User: A lone tyrosine sits on a loop in an otherwise helical binding site. The target is the transcription regulator PadR N-terminal domain-containing protein, and the binder is a 92-residue minibinder.

Target: MNDLLTKMFFGGFVRMHILYHATKEDIFGVEMMEELARHGYEVGPGTLYPMLQKLEGAGYLTSQSAIVAGKTRRYYRATPEGAAALEAAKAKLGELVKEVIDDKPPRPSIKADRRSSPEGGKAPIDGEMS

Starting binder: SRELRRLERELRRVERQYERIMAGPDRATRRERRSLRRDIEDLARDFSEEARRLRRARRRGEDAEREIAQAKLAIIALVFMFIMLLFEFPGD

Predicted complex (target, then binder):
Amino acid sequence: MNDLLTKMFFGGFVRMHILYHATKEDIFGVEMMEELARHGYEVGPGTLYPMLQKLEGAGYLTSQSAIVAGKTRRYYRATPEGAAALEAAKAKLGELVKEVIDDKPPRPSIKADRRSSPEGGKAPIDGEMS
Amino acid sequence: SRELRRLERELRRVERQYERIMAGPDRATRRERRSLRRDIEDLARDFSEEARRLRRARRRGEDAEREIAQAKLAIIALVFMFIMLLFEFPGD
């Protein structure tokens, strides 16, 4: 059970992160691994490149070769479909935040002035992502 | 809570379907994938409603902290299952 949950967090979050950077600029696989590592995700080539190939096969990324510092490298860029998939995933995360973290349905009211701060909810869930 | 236990049984069913579909190509038809997506969304809504009920019970003085945490974890799992299906099956 926890293994499945960990895999889903890793897979979903890493793919969203890949697509986010690929919508901003061309990205090489080595740079993608470094960026993911900065966010605490140790993703080696044996995991990353199959993931990139799947996203390309799904039509979310395109790739091309370029010569950088005398070596051939493959860079990736998000397609319009990839950007749309990222936005759909972000929308689902927005629903999650609303339902799980905010604890409130949307409600136009004067309650905006109240100090209804979830002070007791600042502590993260213990450990890594559960 | 009796409702939370029912929802957790449904979550295990959904998780098994998800794992089967993600294990390899041709594990499910497009119709089956769409049905799974609907089940995920419905179940996340049901867990959210149950979490709200549990929060109200906590406000009334009942001990519900563990159950609220379980419901929140279930919602998170369901949202990420949906996101993974989005990425793996374009055009669904």
């Amino acid at each position: 059970m926890n293994d499945l949950l960990t895999k889903m967090f890793f897979g979903g979050f890493v793919r969203m992160h890949i697509l986010y950077h690929a919508t901003k600029e061309d990205i090489f696989g080595v740079e993608m691994m470094e960026e993911l590592a900065r966010h605490g995700y140790e993703v080696g080539p044996g995991t990353l490149y199959p993931m990139l190939q799947k996203l390309e096969g799904a039509g979310y990324l395109t790739s091309q070769s370029a010569i950088v510092a005398g070596k051939t490298r493959r860079y990736y860029r998000a397609t319009p479909e990839g950007a749309a998939a990222l936005e759909a995933a972000k929308a689902k995360l927005g629903e999650l935040v609303k339902e799980v973290i905010d604890d409130k349905p949307p409600r136009p009211s004067i309650k905006a002035d109240r100090r209804s701060s979830p002070e007791g909810g600042k502590a993260p869930i213990d450990g890594e992502m559960s | 809570s009796r409702e939370l236990r029912r929802l957790e049984r449904e979550l295990r069913r959904v998780e098994r379907q998800y794992e089967r579909i993600m294990a390899g190509p041709d594990r499910a038809t497009r119709r089956e994938r769409r049905s799974l997506r609907r089940d995920i969304e419905d179940l996340a809504r049901d867990f959210s409603e149950e979490a709200r009920r549990l929060r109200r019970a906590r406000r009334r003085g009942e001990d519900a902290e563990r159950e609220i945490a379980q419901a929140k974890l279930a919602i998170i799992a369901l949202v990420f299952m949906f996101i993974m299906l989005l990425f793996e099956f374009p055009g669904d």

How do they fit together?

Expert: All structures and outcomes here are computed predictions, and none is measured. The binder's third helix lays mostly nonpolar side chains across the target's helices and ends beside that tyrosine, Y60. Its first helix meets target M1, L4 and M8, while its second forms salt bridges with target K92, E99 and D103. Each variant is compared with the parent sequence, meaning the best design so far.

User: What does I76Y do in the binder's third helix?

Expert: It is expected to reduce affinity. I76 rests against target L96, whereas the tyrosine variant has no reliable placement on the target. A bulky ring with a polar hydroxyl may fit poorly against that leucine.

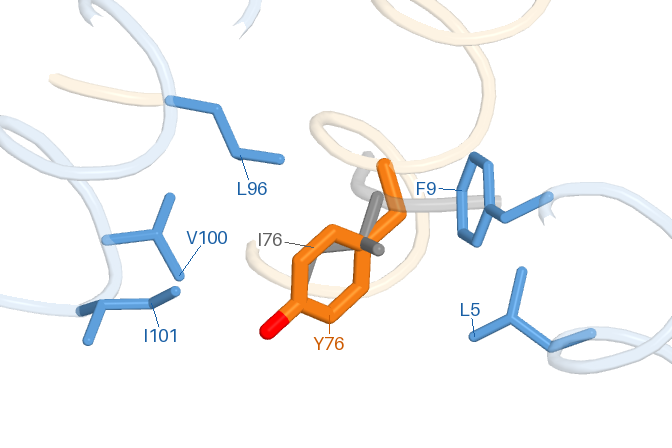
I76Y, with the old side chain in gray, the new one in orange and target residues, including F9, L96 and V100, in blue. In every panel, a dashed line is a polar contact in that particular model; the discussion ignores those that don't recur across predictions.

User: And L86K, near the end of that helix?

Expert: Predicted affinity is far lower. Binder L86 covers target A88 and A89 and makes a backbone hydrogen bond to target Y60. With lysine the arrangement becomes uncertain, plausibly because alanines offer nothing to compensate for burying a charge.

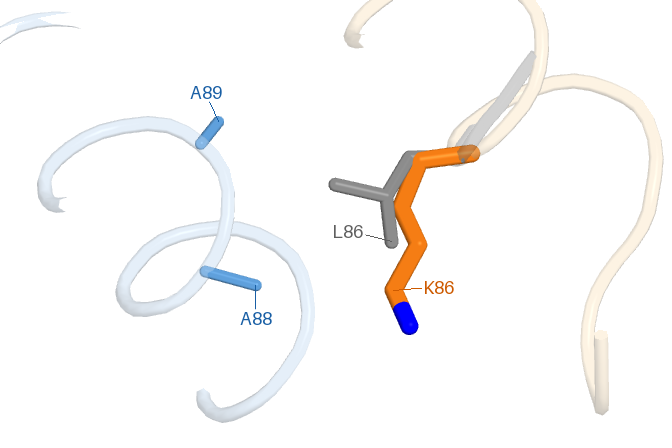
L86K overlaid on the parent's pose, beside target A88 and A89.

User: What happens with F80T?

Expert: The modelled interaction gets much weaker. F80 reaches from the third helix into a nonpolar patch of target M8, F9, G12 and L93. The variant cannot be placed with confidence, and threonine is probably too short and polar to replace the ring.

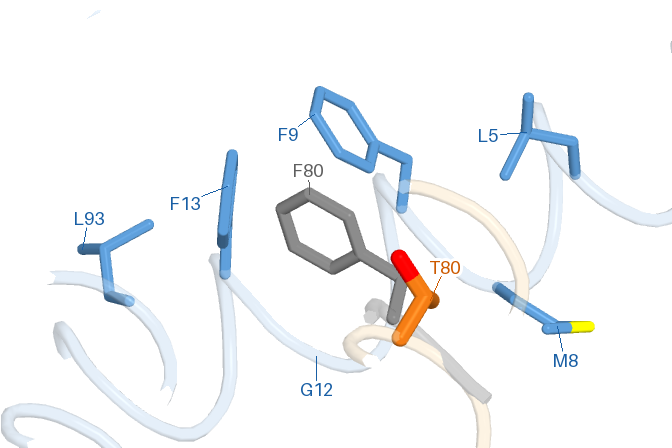
F80T among target M8, F9, G12 and L93.

User: How does F87W compare?

Expert: It is expected to reduce affinity sharply. Binder F87, late in the third helix, nestles among target R15, M16, L19, A85 and A89. Tryptophan yields no dependable complex, which suggests that this pocket cannot accommodate its larger double ring.

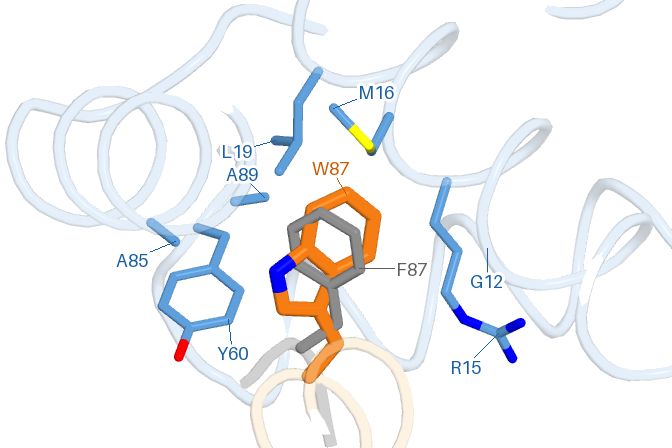
F87W with target R15, M16, L19, A85 and A89.

User: What about leucine there, F87L?

Expert: Predicted affinity again falls a long way. The pocket contacts of F87 give way to an uncertain binding mode. Leucine is also hydrophobic, so the size and flat shape of phenylalanine seem to matter too.

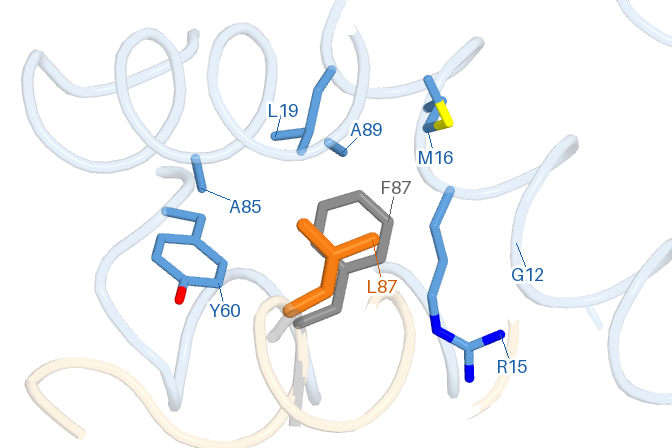
F87L beside target R15, M16, L19 and Y60.

User: Back at binder position 80, what does F80M give?

Expert: It gives a much weaker modelled interaction. The variant finds no clear seat on the target. Methionine is nonpolar but slender and flexible, and may be unable to span target M8, F9 and L93 as the rigid ring does.

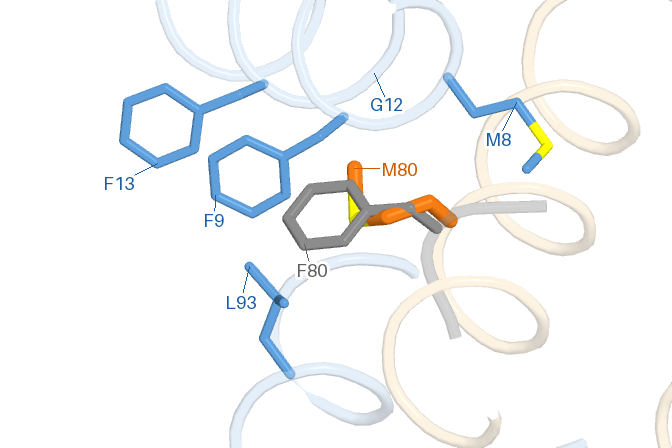
F80M with target M8, F9, F13 and L93.

User: And F87D?

Expert: Predicted affinity is far lower, and the variant's contacts cannot be trusted. Aspartate could in principle pair with target R15, but F87 also touches target M16 and L19. Putting a charge among those nonpolar side chains is likely to be costly.

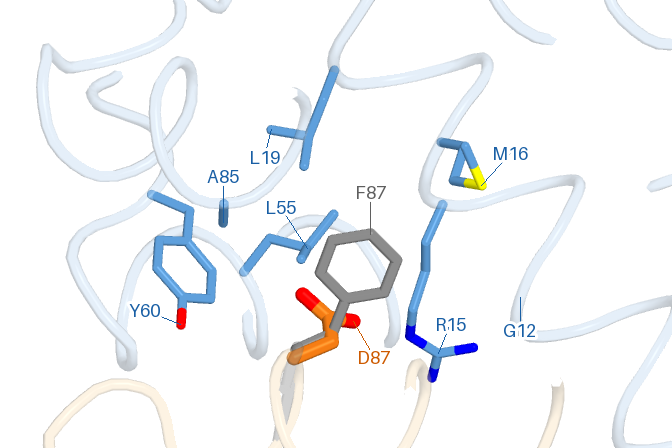
F87D overlaid on the parent's pose, near target R15, M16 and L19.

User: What does the isomer swap L86I do?

Expert: It is expected to enhance affinity, and this variant becomes the parent sequence. The backbone hydrogen bond to target Y60 stays, while side-chain contact moves from target A88 and A89 to A85 and A88. Isoleucine branches closer to the backbone, which may suit this alanine surface better.

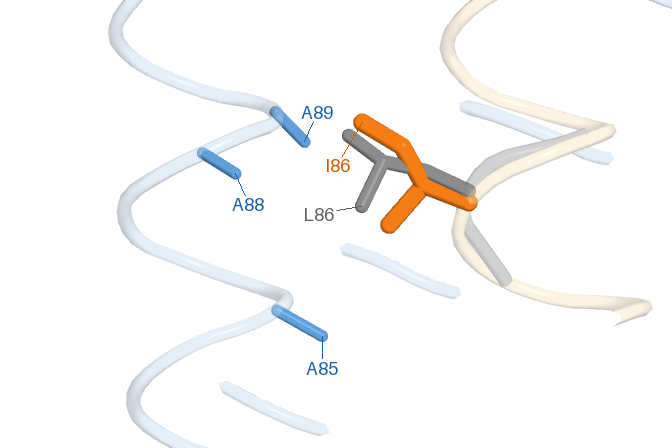
L86I next to target A85, A88 and A89.

User: How does A44R fare in the binder's second helix?

Expert: On this parent sequence, the modelled interaction gets much weaker, so the edit is dropped. A44 has no persistent contact with the target, and the arginine variant has no reliable placement. The contacts do not explain the result.

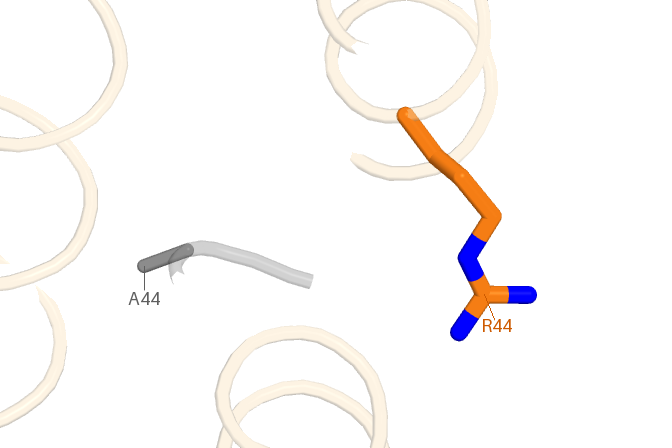
A44R overlaid on the parent's pose, with no target residue close enough to draw.

User: What about F87G?

Expert: A large reduction in affinity is expected. Glycine removes the ring that sits against target M16 and L19, and no convincing complex emerges. It presumably leaves the pocket empty and may also loosen the binder's helix.

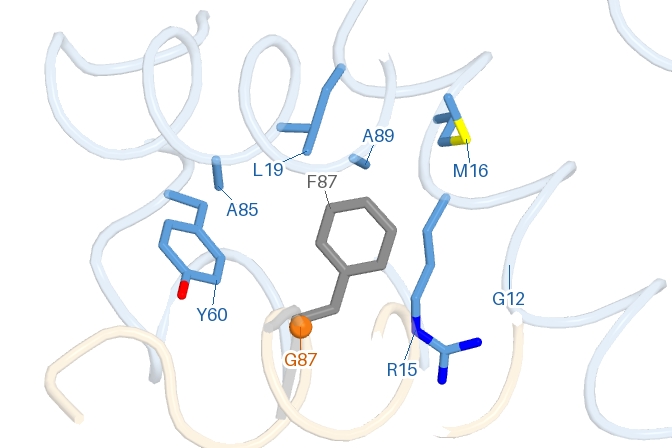
F87G overlaid on the parent's pose, with target R15, M16, L19 and A89.

User: What follows from E41R in the second helix?

Expert: Predicted affinity is lower. E41 forms a salt bridge with target K92, whereas arginine only grazes that lysine and shares its charge. The bridge from binder E88 to target R15 also disappears, so the cost may come from either place or both.

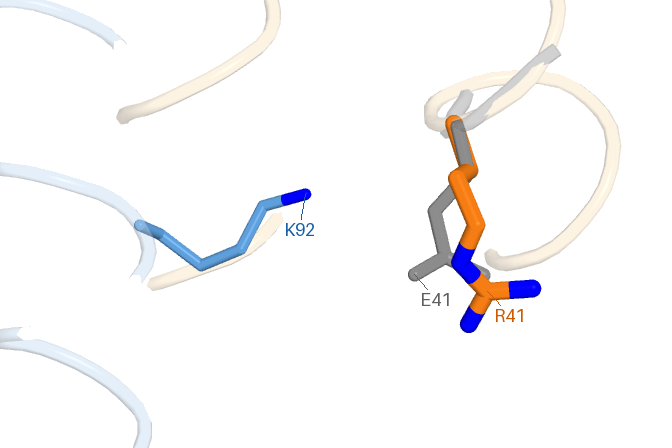
E41R beside target K92.

User: And M84F in the third helix?

Expert: The modelled interaction weakens greatly. M84 lies against target G11, and with phenylalanine the binder's position is unresolved. Glycine lets a neighbour come close to the backbone, where flexible methionine may fit more easily than a stiff ring.

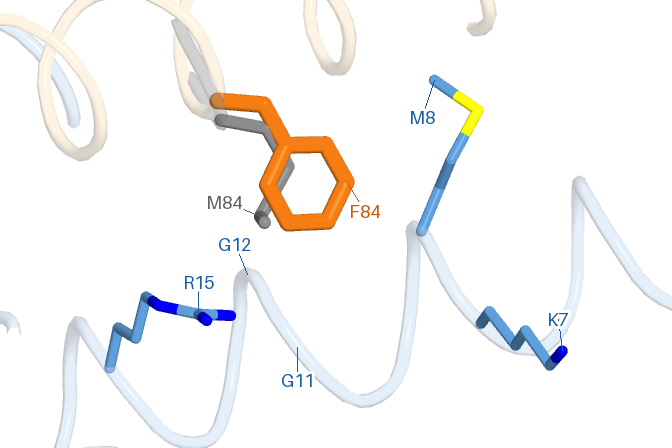
M84F with target M8, G11, G12 and R15.

User: What does I75L change, earlier in that helix?

Expert: Predicted affinity is higher, and the edit joins L86I in the parent sequence. I75 touches target V100, while leucine reaches both V100 and E99. Moving the branch outward seems to spread the side chain further along the target's helix.

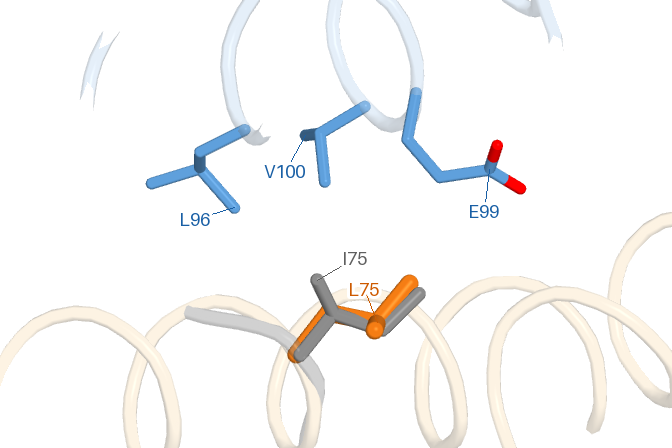
I75L near target L96, E99 and V100.

User: How about F82Q, also in the third helix?

Expert: The modelled interaction gets stronger, so this edit is carried forward too. Both side chains lie against target K92, and glutamine may be a better neighbour for its charged tip. Binder E41 loses its bridge to K92, however, and binder I76 loses contact with target V100, so the contacts alone do not account for the gain.

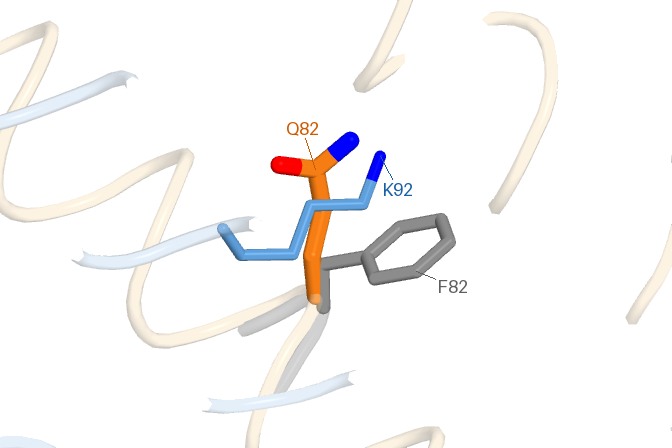
F82Q alongside target K92.

User: In the binder's first helix, what does E15D do?

Expert: It is expected to reduce affinity substantially. E15 touches target M1 and L4, but the shorter aspartate reaches only L4. Binder Y18 and E19 also lose touch with L4, suggesting that a small edit loosens this whole edge of the interface.

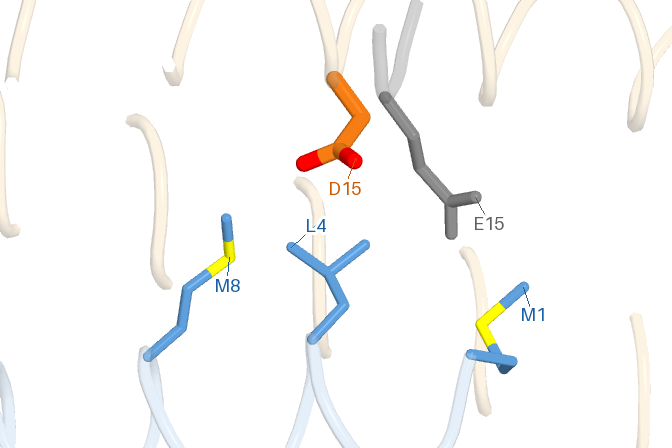
E15D with target M1, L4 and M8.

User: And E10R in the same helix?

Expert: Predicted affinity is essentially unchanged, and the parent sequence keeps E10. Neither side chain engages the target consistently. Elsewhere, binder I76 gains contact with target V100, binder F80 with target L96, and binder E88 forms a salt bridge to target K54, all without a clear net benefit.

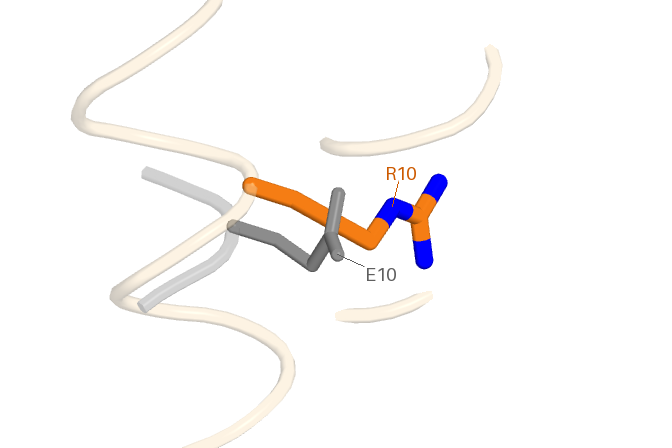
E10R, with no target residue near enough to show.

User: What happens with P90I, in the loop after the third helix?

Expert: The modelled interaction becomes far weaker. Proline sits against target A58 and Y60, while isoleucine retains only A58. Binder I76 and E88 gain the same contacts as in the previous variant, but these do not compensate. Proline's rigid ring may hold the loop against the tyrosine.

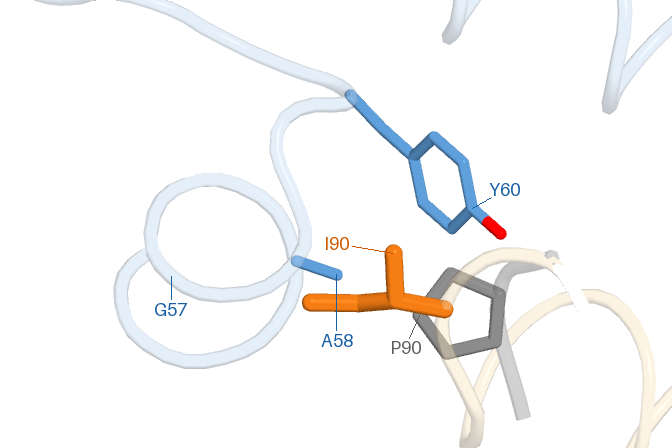
P90I beside target G57, A58 and Y60.

User: What does A44R do on the current parent sequence?

Expert: Here it is expected to enhance affinity, and it is kept. Alanine has no lasting target contact, but arginine forms a salt bridge with target E95, despite the like charge of target K92 nearby. Binder F80 also gains contact with target L96.

The parent sequence has acquired I75L/F82Q since the earlier A44R variant. Those edits may change the surroundings of K92 so that arginine fits, though no variant separates their roles in this reversal.

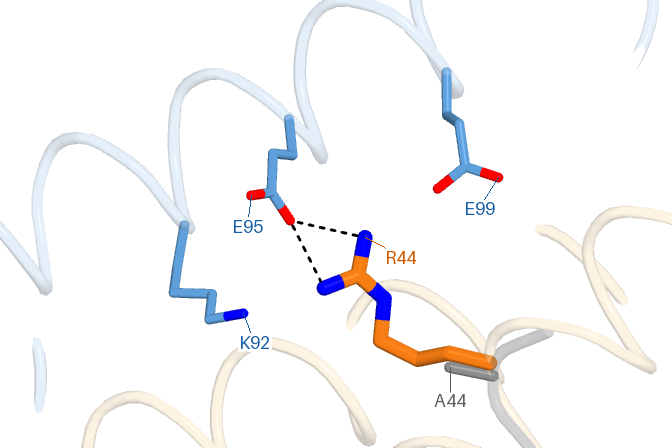
A44R with target K92, E95 and E99, the old binder overlaid on the new pose.

User: And F80I?

Expert: Predicted affinity is much lower, so F80 stays. Its ring touches target M8, F9, F13, L93 and L96, whereas isoleucine makes no consistent contact. The binder shifts, and its Y18 loses target L4. As with threonine and methionine, the likely problem is that the replacement cannot fill the ring's space.

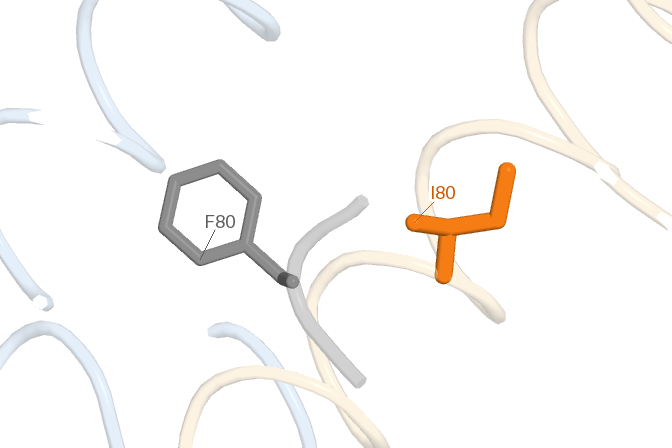
F80I, the old binder overlaid on the new pose, with no target residue close enough to draw.

User: Which design is best overall?

Expert: The one carrying A44R/I75L/F82Q/L86I. Its predicted affinity is far higher than that of the starting binder, and its interface is modelled with confidence.

Final binder: SRELRRLERELRRVERQYERIMAGPDRATRRERRSLRRDIEDLRRDFSEEARRLRRARRRGEDAEREIAQAKLALIALVFMQIMLIFEFPGD

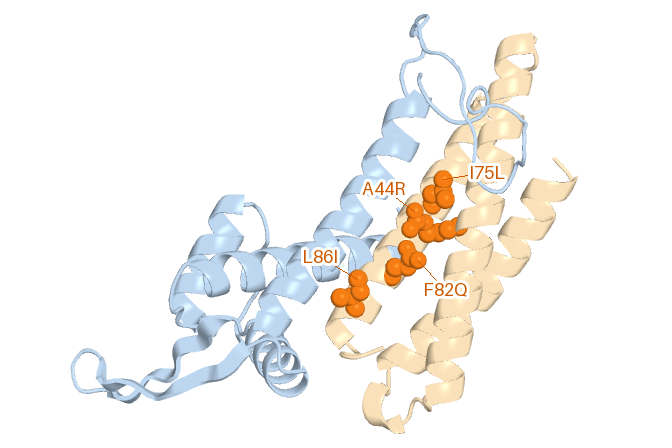
The whole final complex, with the target in pale blue, the binder in pale orange and the side chains that differ from the start as orange spheres.

User: What does this target want from a binder?

Expert: The predictions favor a nonpolar helical face anchored by phenylalanines at binder positions 80 and 87. F80 sits among target M8, F9, F13, L93 and L96, and F87 among target R15, M16, L19, A85 and A89. Every replacement tried at either position, even a hydrophobic one, sharply lowers predicted affinity.

Around these anchors, shape appears to matter closely. The favored binder residues are leucine at 75, isoleucine at 76 and 86, and methionine at 84. At the edges, they are proline at 90 against target Y60 and glutamate at 15 against target L4. Near target K92 and E95 the predictions prefer polar partners, with glutamine at 82 and arginine at 44, although the arginine helps only in the variant that already has I75L/F82Q.

They argue against aromatic bulk at binder positions 76 and 84, charge on the nonpolar contacts at 86 and 87, a positive residue at 41 facing target K92, a shorter acid at 15, and giving up the proline at 90.